# A nanobody against a gamma-butyrobetaine hydroxylase-like domain

The target, a bacterial gamma-butyrobetaine hydroxylase-like N-terminal domain-containing protein: MEKHIPVEINHVKAQRLVRITWDDGHVGDYPLEHLRGYCPCALCQGHDAALGTKFISVPGVGLQTIAPVGNYAVEFHWQDGHSTGIYSYDYLRSLCPCAACVSEQESE

The starting nanobody: QLQLVESGGGLVQAGGSMRLSCAASGSIDDYYMGWHRQAPGKQRELVAAILLGLIYYDDSVKGRFTISRDNTKNTVYLQMNSLKVEDTAVYYCARVDFGLRLRTYWGQGTQVTVSS

Backbone model:
């Protein structure tokens, strides 16, 4: 498994997305609803669902803050009051919606 | 179970236009939706994708193809203009669910044939 580390994480407010630049030069744009919808916390995923597989639509969600969690993850503090999801860098990479990342992860 | 049904394919002369539709049996709001194509003897390739405000096009179709969706009809469209013989392929609609393991739901495909 290849590990990647973000070198920059920016909230691009005008486009309502988070832009992550990775140490391999990859750039991923994550719409706010995409990140919020795949929140990995137990409350969003439920006890019986596999972590990070349940999508919850929160249209128009706003982002307050991005906070580091150790050297391996971040929290997003959402304007709806939700902040309990810890997004590891590996998980963020798996959520990247760019064509290259989707192609690498695509299953049949 | 989610079902995706493509329509609108057929035979068209080079330089012509065609619009493909993909009707989903469930909601497509806020989901990643894409069009792929597979030409004879080639691997399936991503042509266009849409996720909220993000739109992707393969370089070979930029300026000629437009992806769009109507969430009230659970339908994704691919408008194809200035068609070329190399656009000949079976076109597949797809929905991609993310998370720890990515999952792709595929339609059955619709044939597009561009004659010279």
């Amino acid at each position: 498994m290849e590990k990647h580390i973000p070198v920059e994480i920016n909230h691009v407010k005008a486009q309502r997305l988070v832009r992550i630049t990775w140490d391999d030069g990859h750039v991923g744009d994550y719409p706010l609803e995409h990140l919020r919808g795949y929140c990995p916390c137990a409350l969003c995923q439920g006890h019986d669902a596999a972590l990070g597989t349940k999508f919850i639509s929160v249209p128009g969600v706003g982002l307050q803050t991005i906070a580091p969690v150790g050297n391996y993850a971040v929290e997003f503090h959402w304007q709806d009051g939700h902040s309990t999801g810890i997004y590891s860098y590996d998980y963020l990479r798996s959520l990247c919606p760019c064509a290259a990342c989707v192609s690498e992860q695509e299953s049949e | 179970q989610l079902q995706l049904v493509e329509s609108g394919g057929g035979l068209v002369q080079a330089g012509g236009s065609m619009r493909l539709s993909c009707a989903a049996s469930g909601s497509i709001d806020d989901y990643y939706m894409g069009w792929h194509r597979q030409a004879p003897g080639k691997q399936r390739e991503l042509v266009a994708a849409i996720l909220l405000g993000l739109i992707y096009y393969d370089d070979s179709v930029k300026g000629r193809f437009t992806i769009s969706r109507d969430n009230t009809k659970n339908t994704v469209y691919l408008q194809m203009n200035s068609l070329k013989v190399e656009d000949t392929a079976v076109y597949y609609c797809a929905r991609v669910d993310f998370g720890l393991r990515l999952r792709t739901y595929w339609g059955q495909g619709t044939q597009v044939t561009v004659s010279s």

The site on the target included the rings of Pro31, His34, Tyr38 and Pro97, together with Leu95. Target Phe55 met the nanobody's CDR1 loop, Asp29 and Glu33 lay against CDR2, and the helical residues Tyr91, Ser94, Val102, Gln105 and Glu106 faced CDR3. Residues are numbered sequentially along each chain, not by an antibody scheme.

All structures and binding effects described here were computed, and experiments would be needed to confirm them. Each mutant was made from, and compared with, the best design up to that point, called the parent.

## 1. Leu54Asn and Asp97Val

Together, Leu54Asn and Asp97Val were predicted to destabilize the complex severely. In the parent, CDR2 Leu54 rested against target Asp29 and Pro31, while CDR3 Asp97 only grazed target Tyr38. The mutant could not be placed reliably on the target. A polar amide probably covered the proline ring less well than leucine, although the valine may have shared the blame.

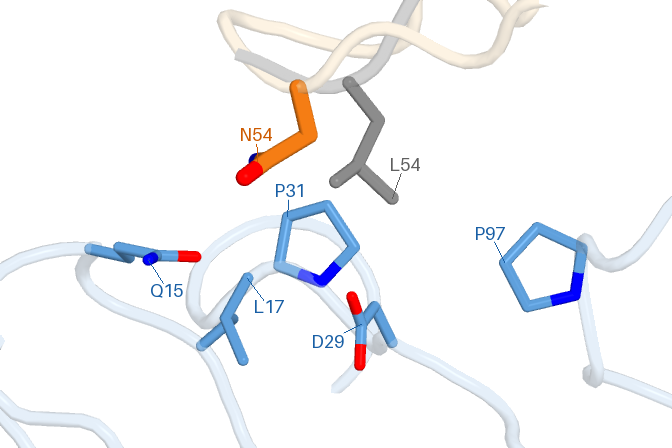
Leu54Asn is shown near target Asp29 and Pro31, with the old side chain gray, the new one orange and the target's residues blue. These views use one predicted model apiece and draw its polar contacts as dashes; the discussion ignores those that don't recur across predictions.

## 2. Tyr31Ala and Leu52Asp

The mutant carrying Tyr31Ala and Leu52Asp scored far below the parent, and its binding geometry was uncertain. Alanine removed the CDR1 ring that had leaned on target Phe55. Aspartate put a negative charge where CDR2 Leu52 had touched target Pro31 and Glu33, so repulsion from the glutamate may have compounded the loss of nonpolar surface.

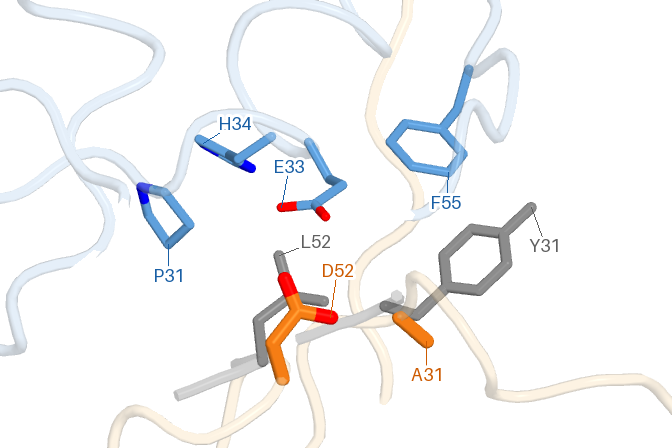
Leu52Asp and Tyr31Ala are laid onto the parent's pose beside target Pro31, Glu33 and Phe55.

## 3. Tyr32His and Tyr56Arg

Combining Tyr32His with Tyr56Arg was expected to reduce affinity sharply. CDR1 Tyr32 had covered target Pro97 and Val102, and CDR2 Tyr56 had lain against target Ala99. No dependable complex emerged. These hydrocarbon side chains presumably offered little to a smaller, more polar imidazole or a charged guanidinium group.

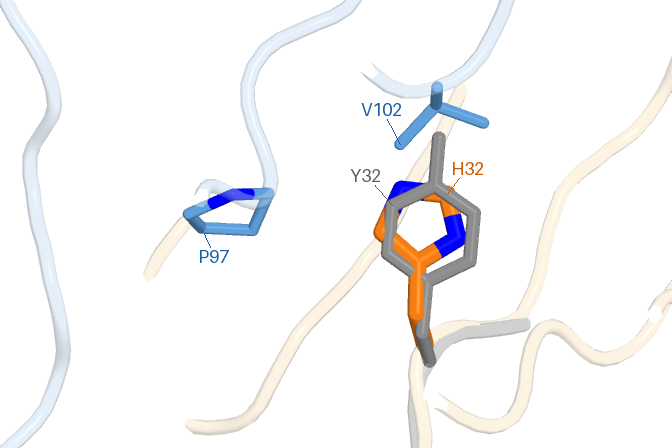
Tyr32His appears with target Pro97 and Val102.

## 4. Phe98Leu

With Phe98Leu alone, the nanobody was predicted to bind far worse. The parent's CDR3 Phe98 nestled among target His34, Tyr38, Leu95, Pro97 and Val102, and its backbone hydrogen-bonded to that tyrosine. Leucine was still hydrophobic, yet gave no convincing bound structure, suggesting that the size and flat face of the ring mattered.

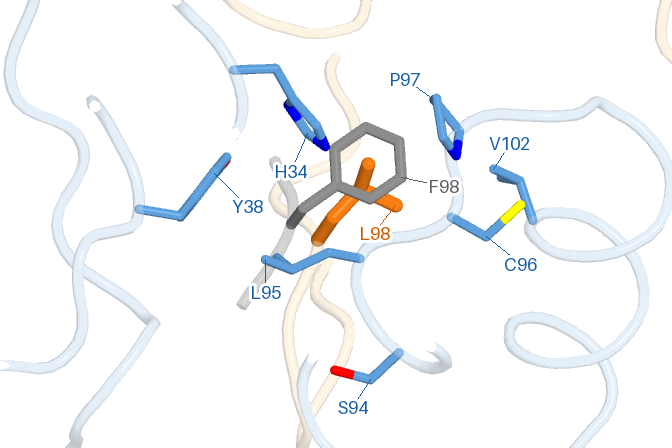
Phe98Leu is seen among target His34, Tyr38, Leu95, Pro97 and Val102.

## 5. Leu51Ile and Val96Tyr

The pairing of Leu51Ile and Val96Tyr came out far behind in the prediction, with no settled orientation. CDR2 Leu51 had fitted against target Pro31, His34 and Pro97, and CDR3 Val96 against target Val102. Isoleucine branches nearer the backbone than leucine, and tyrosine is much bulkier than valine, so either could have spoiled a close fit.

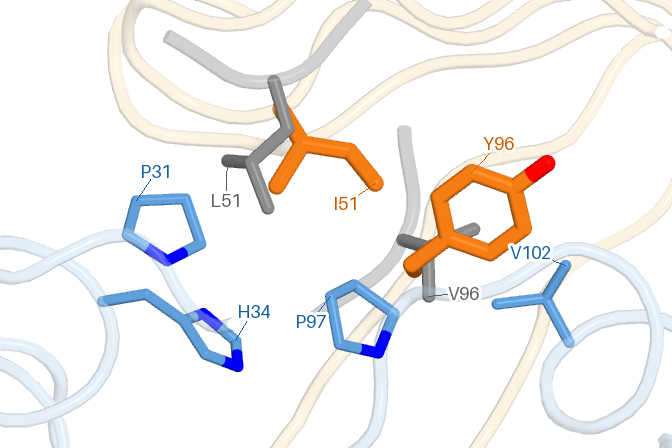
Leu51Ile and Val96Tyr are drawn with target Pro31, His34, Pro97 and Val102.

## 6. Gly99His and Leu100Ile

Two adjacent CDR3 changes, Gly99His and Leu100Ile, were predicted to destabilize the complex greatly. The backbone of binder Gly99 had hydrogen-bonded to target Ser94, while binder Leu100 met target Tyr91. The new contacts could not be established. Glycine needs little room and permits unusual backbone angles, so histidine may have distorted the loop, though its effect was not isolated.

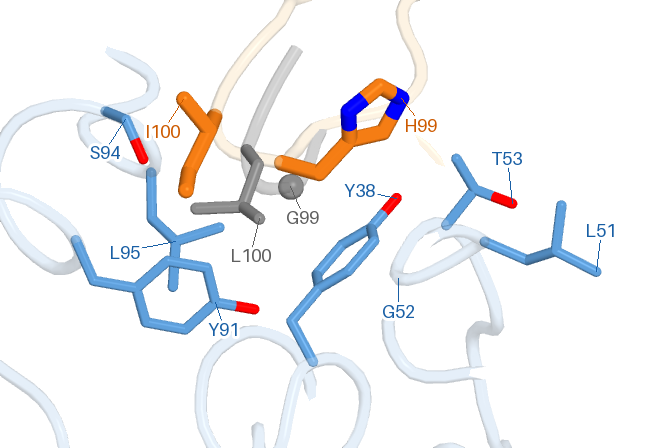
Gly99His and Leu100Ile are shown near target Tyr38, Gly52, Tyr91 and Ser94.

## 7. Leu51Pro and Leu100Ile

Leu51Pro with Leu100Ile scored far below the parent and yielded no trustworthy structure. Proline restricts the backbone and lacks the reach with which binder Leu51 had met target Pro31, His34 and Pro97. Isoleucine reshaped the side chain facing target Tyr91, but it again had a companion change, leaving its own cost unknown.

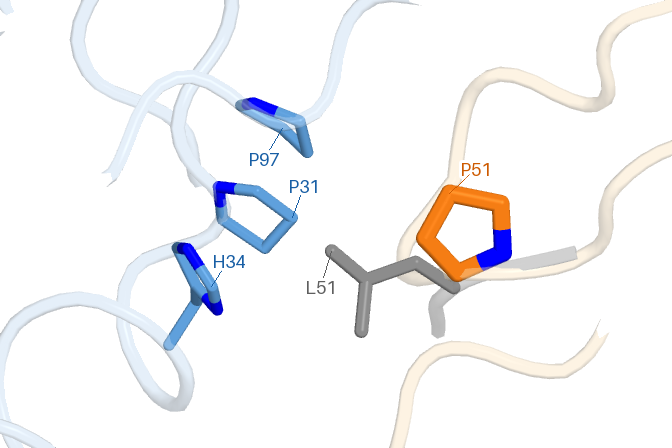
Leu51Pro is superimposed on the parent's pose next to target Pro31, His34 and Pro97.

## 8. Tyr56Val and Gly99Tyr

A nanobody bearing Tyr56Val and Gly99Tyr was predicted to bind much worse, and its position on the target remained unresolved. Valine may have been too short to reach target Ala99 as binder Tyr56 had. The new tyrosine may also have crowded the part of CDR3 that bonded to target Ser94.

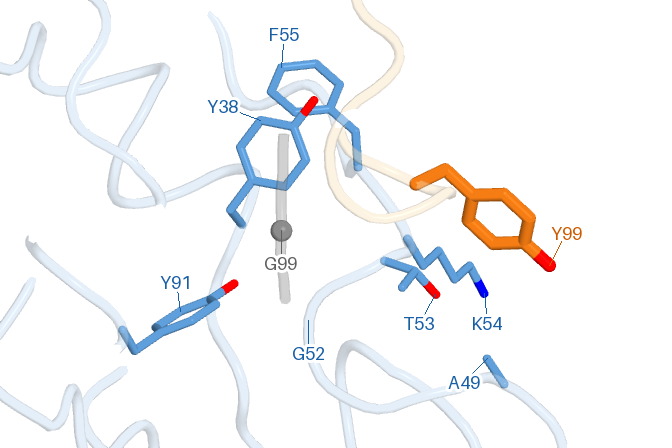
Gly99Tyr is laid onto the parent's pose among target Tyr38, Gly52, Thr53 and Tyr91.

## 9. Tyr32Ile and Leu102Asp

Tyr32Ile and Leu102Asp were jointly expected to reduce affinity greatly. Both original side chains had touched target Val102, with the tyrosine also reaching target Pro97 and the CDR3 leucine target Gln105. No reliable arrangement was found. Losing a broad ring and bringing a carboxylate near valine probably left this nonpolar patch poorly matched.

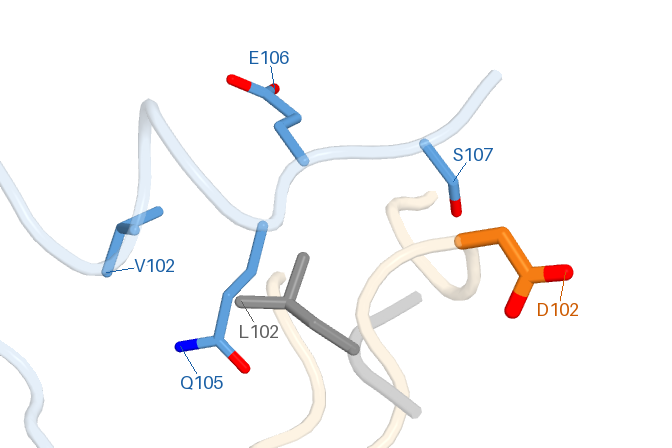
Leu102Asp is overlaid on the parent's pose by target Val102, Gln105 and Glu106.

## 10. Tyr32Val

The single change Tyr32Val came out far behind in the prediction, without a credible bound model. Hydrophobic character alone therefore seemed insufficient against target Pro97 and Val102. Valine, like histidine and isoleucine before it, was smaller than tyrosine, which suggested a need for the larger ring's reach.

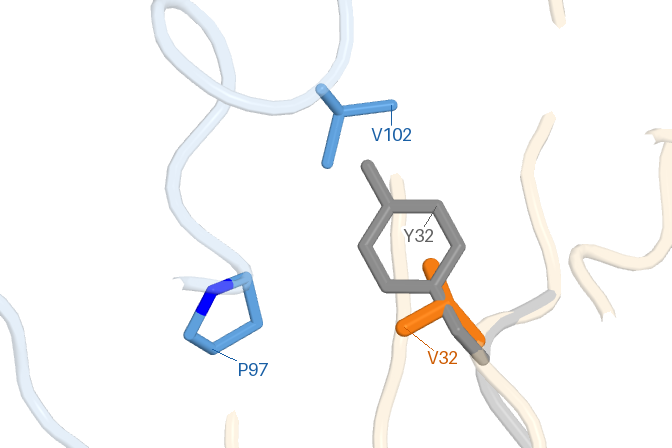
Tyr32Val is placed on the parent's pose opposite target Pro97 and Val102.

## 11. Asp30Tyr

Asp30Tyr was predicted to stabilize the complex. In CDR1, Asp30 had touched target Phe55 and hydrogen-bonded to target Ser57. Tyrosine gave up that bond but spread across target Glu33, Phe55 and Pro59. The benefit may have come from broader contact or from removing a negative charge near the glutamate. This mutant replaced the starting design as the parent.

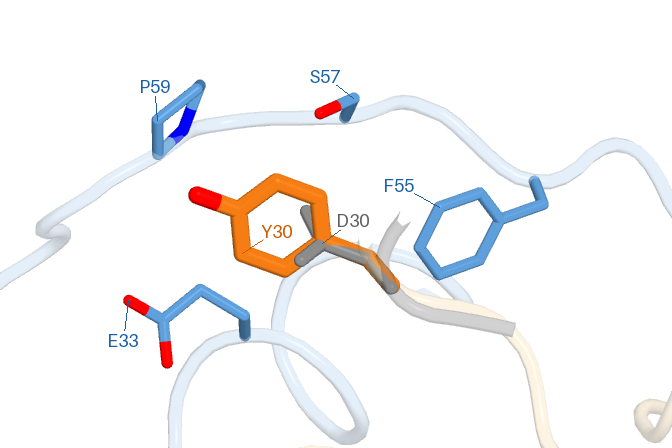
Asp30Tyr appears with target Glu33, Phe55, Ser57 and Pro59.

## 12. Tyr30Gly and Leu102Arg

With Tyr30Gly and Leu102Arg, the nanobody was predicted to bind better, and both were carried forward. Glycine kept only a faint contact with target Phe55. Arginine lost the leucine's contact with target Val102, but lay along target Gln105 and hydrogen-bonded both to it and to the backbone of target Cys101.

Target Glu106 traded a hydrogen bond with binder Thr104 for one with binder His36 and gained contact with binder Trp106, while binder Leu52 settled against target Glu33. Neither change could be credited alone, but the ring at binder position 30 appeared dispensable.

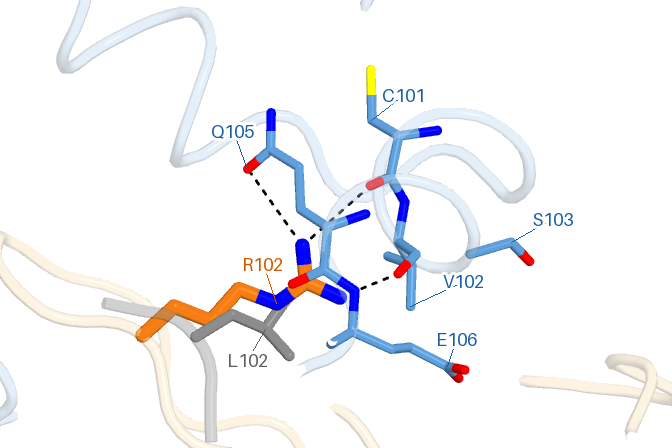
Leu102Arg is seen alongside target Cys101, Val102, Gln105 and Glu106.

## 13. Leu51Glu

Leu51Glu scored far below the parent. The nanobody shifted, and in place of the leucine's fit against target Pro31, His34 and Pro97, glutamate hydrogen-bonded to target His34 and Tyr38 and touched target Phe55. Although other contacts formed, binder Tyr31 left target Phe55, binder Leu52 left target Pro31, and binder His36 lost its bond to target Glu106. The new polar bonds apparently did not repay the disrupted nonpolar fit.

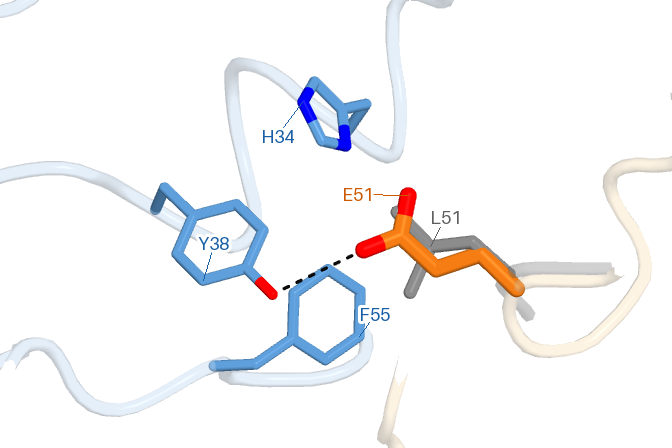
Leu51Glu is shown with target His34, Tyr38 and Phe55, the parent being laid onto the new pose.

## 14. Leu100Tyr and Arg103Lys

Leu100Tyr with Arg103Lys came out about level in the prediction, so the parent was kept. Binder Leu100 had contacted target Gly52 and Tyr91, sharing a backbone-to-backbone hydrogen bond with the glycine. Tyrosine retained only the contact with target Tyr91, where its ring perhaps made up the difference. Neither arginine nor lysine at binder position 103 engaged the target steadily.

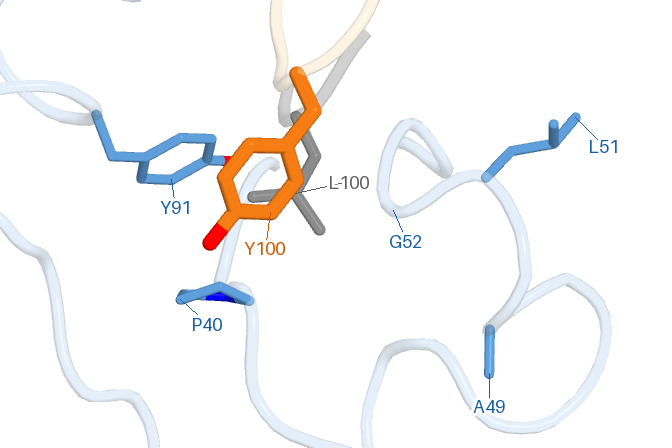
Leu100Tyr is drawn near target Pro40, Gly52 and Tyr91.

## 15. Asp97Lys and Leu100Tyr

Asp97Lys and Leu100Tyr were expected to leave affinity roughly unchanged, and were not adopted. Where aspartate had only brushed target Tyr38 and Thr53, lysine lay against the former and hydrogen-bonded to the backbone of the latter. Binder Tyr100 left target Gly52, bonded to target Ser88 and met target Asp90 and Tyr91. Binder Phe98 also reached target Cys96, and binder Gly99 gained a backbone bond to target Ser94. The contacts did not explain why these additions brought no advantage.

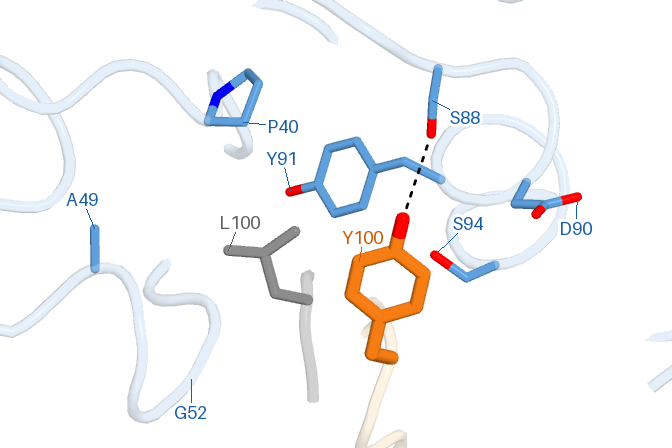
Leu100Tyr appears among target Gly52, Ser88, Asp90 and Tyr91.

## 16. Gly30Val and Leu51Ser

Gly30Val combined with Leu51Ser was predicted to destabilize the complex severely, leaving the binding mode undefined. Binder Gly30 had merely skimmed target Phe55, and that position had already accommodated very different residues. The likelier cause was therefore the small, polar serine, which would poorly cover target Pro31, His34 and Pro97.

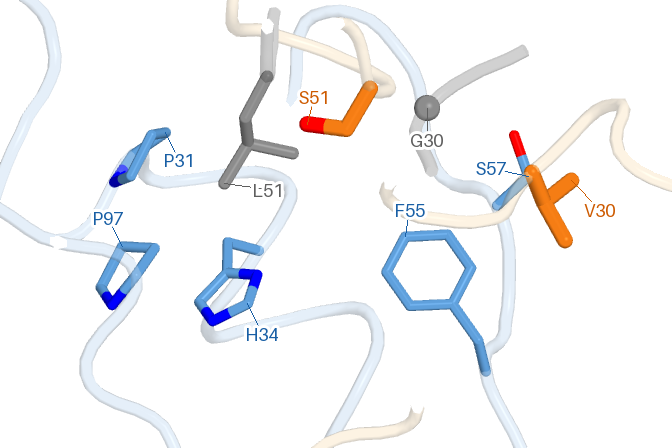
Leu51Ser and Gly30Val are shown with target Pro31, His34, Phe55 and Pro97.

## 17. Leu52Lys and Gly99Tyr

The mutant with Leu52Lys and Gly99Tyr was predicted to bind far worse and could not be positioned with confidence. Lysine might have complemented target Glu33, but it replaced a leucine that also covered target Pro31. Binder Gly99 had lain just within reach of target Tyr38, Gly52, Tyr91, Ser94 and Leu95, an enclosure that probably had no room for a ring.

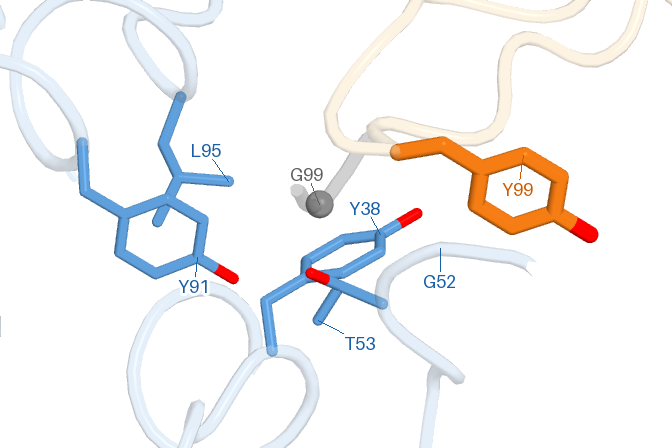
Gly99Tyr is seen amid target Tyr38, Gly52, Thr53, Tyr91 and Leu95.

## 18. Leu100Tyr and Arg102Leu

Leu100Tyr together with Arg102Leu was expected to enhance affinity, and both were kept. This time tyrosine preserved the backbone hydrogen bond to target Gly52 and the contacts with target Gly52 and Tyr91. The restored leucine surrendered arginine's hydrogen bonds and rested on target Val102 and Gln105. Binder Val96 regained target Val102, and binder Thr104 bonded again to target Glu106 as binder Trp106 lost touch with it.

Both earlier Tyr100 mutants, which carried binder Arg102, had only matched the parent. The tyrosine and leucine may thus have suited each other, though their contributions were not separated.

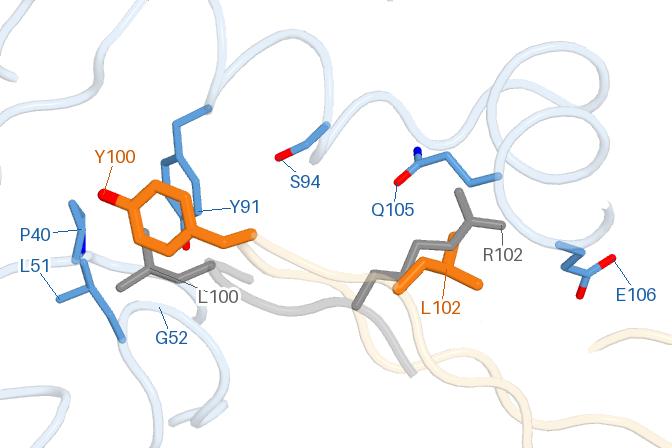
Arg102Leu and Leu100Tyr are drawn with target Gly52, Tyr91, Gln105 and Glu106.

## What the target wants from a binder

The best design overall was mutant 18: QLQLVESGGGLVQAGGSMRLSCAASGSIDGYYMGWHRQAPGKQRELVAAILLGLIYYDDSVKGRFTISRDNTKNTVYLQMNSLKVEDTAVYYCARVDFGYRLRTYWGQGTQVTVSS

It differed from the start only by Asp30Gly and Leu100Tyr, yet was predicted to bind far better, with a confidently modelled interface.

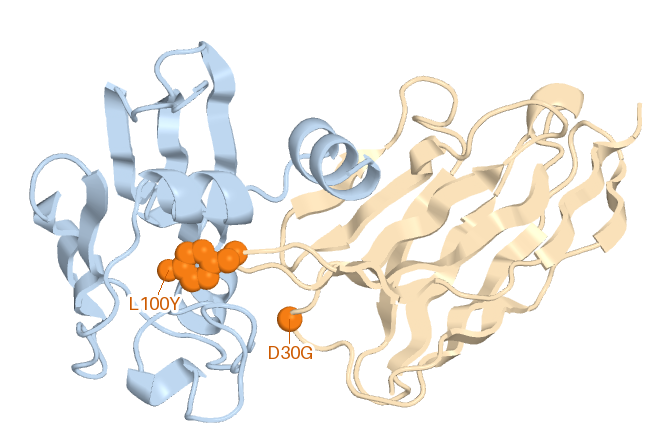
The whole final complex is shown with the target pale blue, the binder pale orange and the side chains that differ from the start as orange spheres.

The predictions favored a closely fitted, largely nonpolar core over target Pro31, His34, Tyr38, Pro97 and Val102. Single changes gave the clearest evidence, supporting large aromatic rings at binder positions 32 and 98 and leucine at 51. Paired changes argued, less directly, for keeping binder Leu52 and Leu54 over target Pro31, tyrosines at binder positions 31 and 56, a compact valine at 96 and glycine at 99.

Other binder positions allowed more choice. The higher-ranked designs carried tyrosine or glycine instead of aspartate at 30, leucine or tyrosine at 100, and leucine or arginine at 102, with Gly30, Tyr100 and Leu102 the preferred combination. The predictions disfavored smaller replacements for the core rings and a carboxylate at binder position 51, as well as mutants that included aspartate at 52 or 102 or bulk at 99. Preserving the nonpolar fit appeared to count for more than adding hydrogen bonds.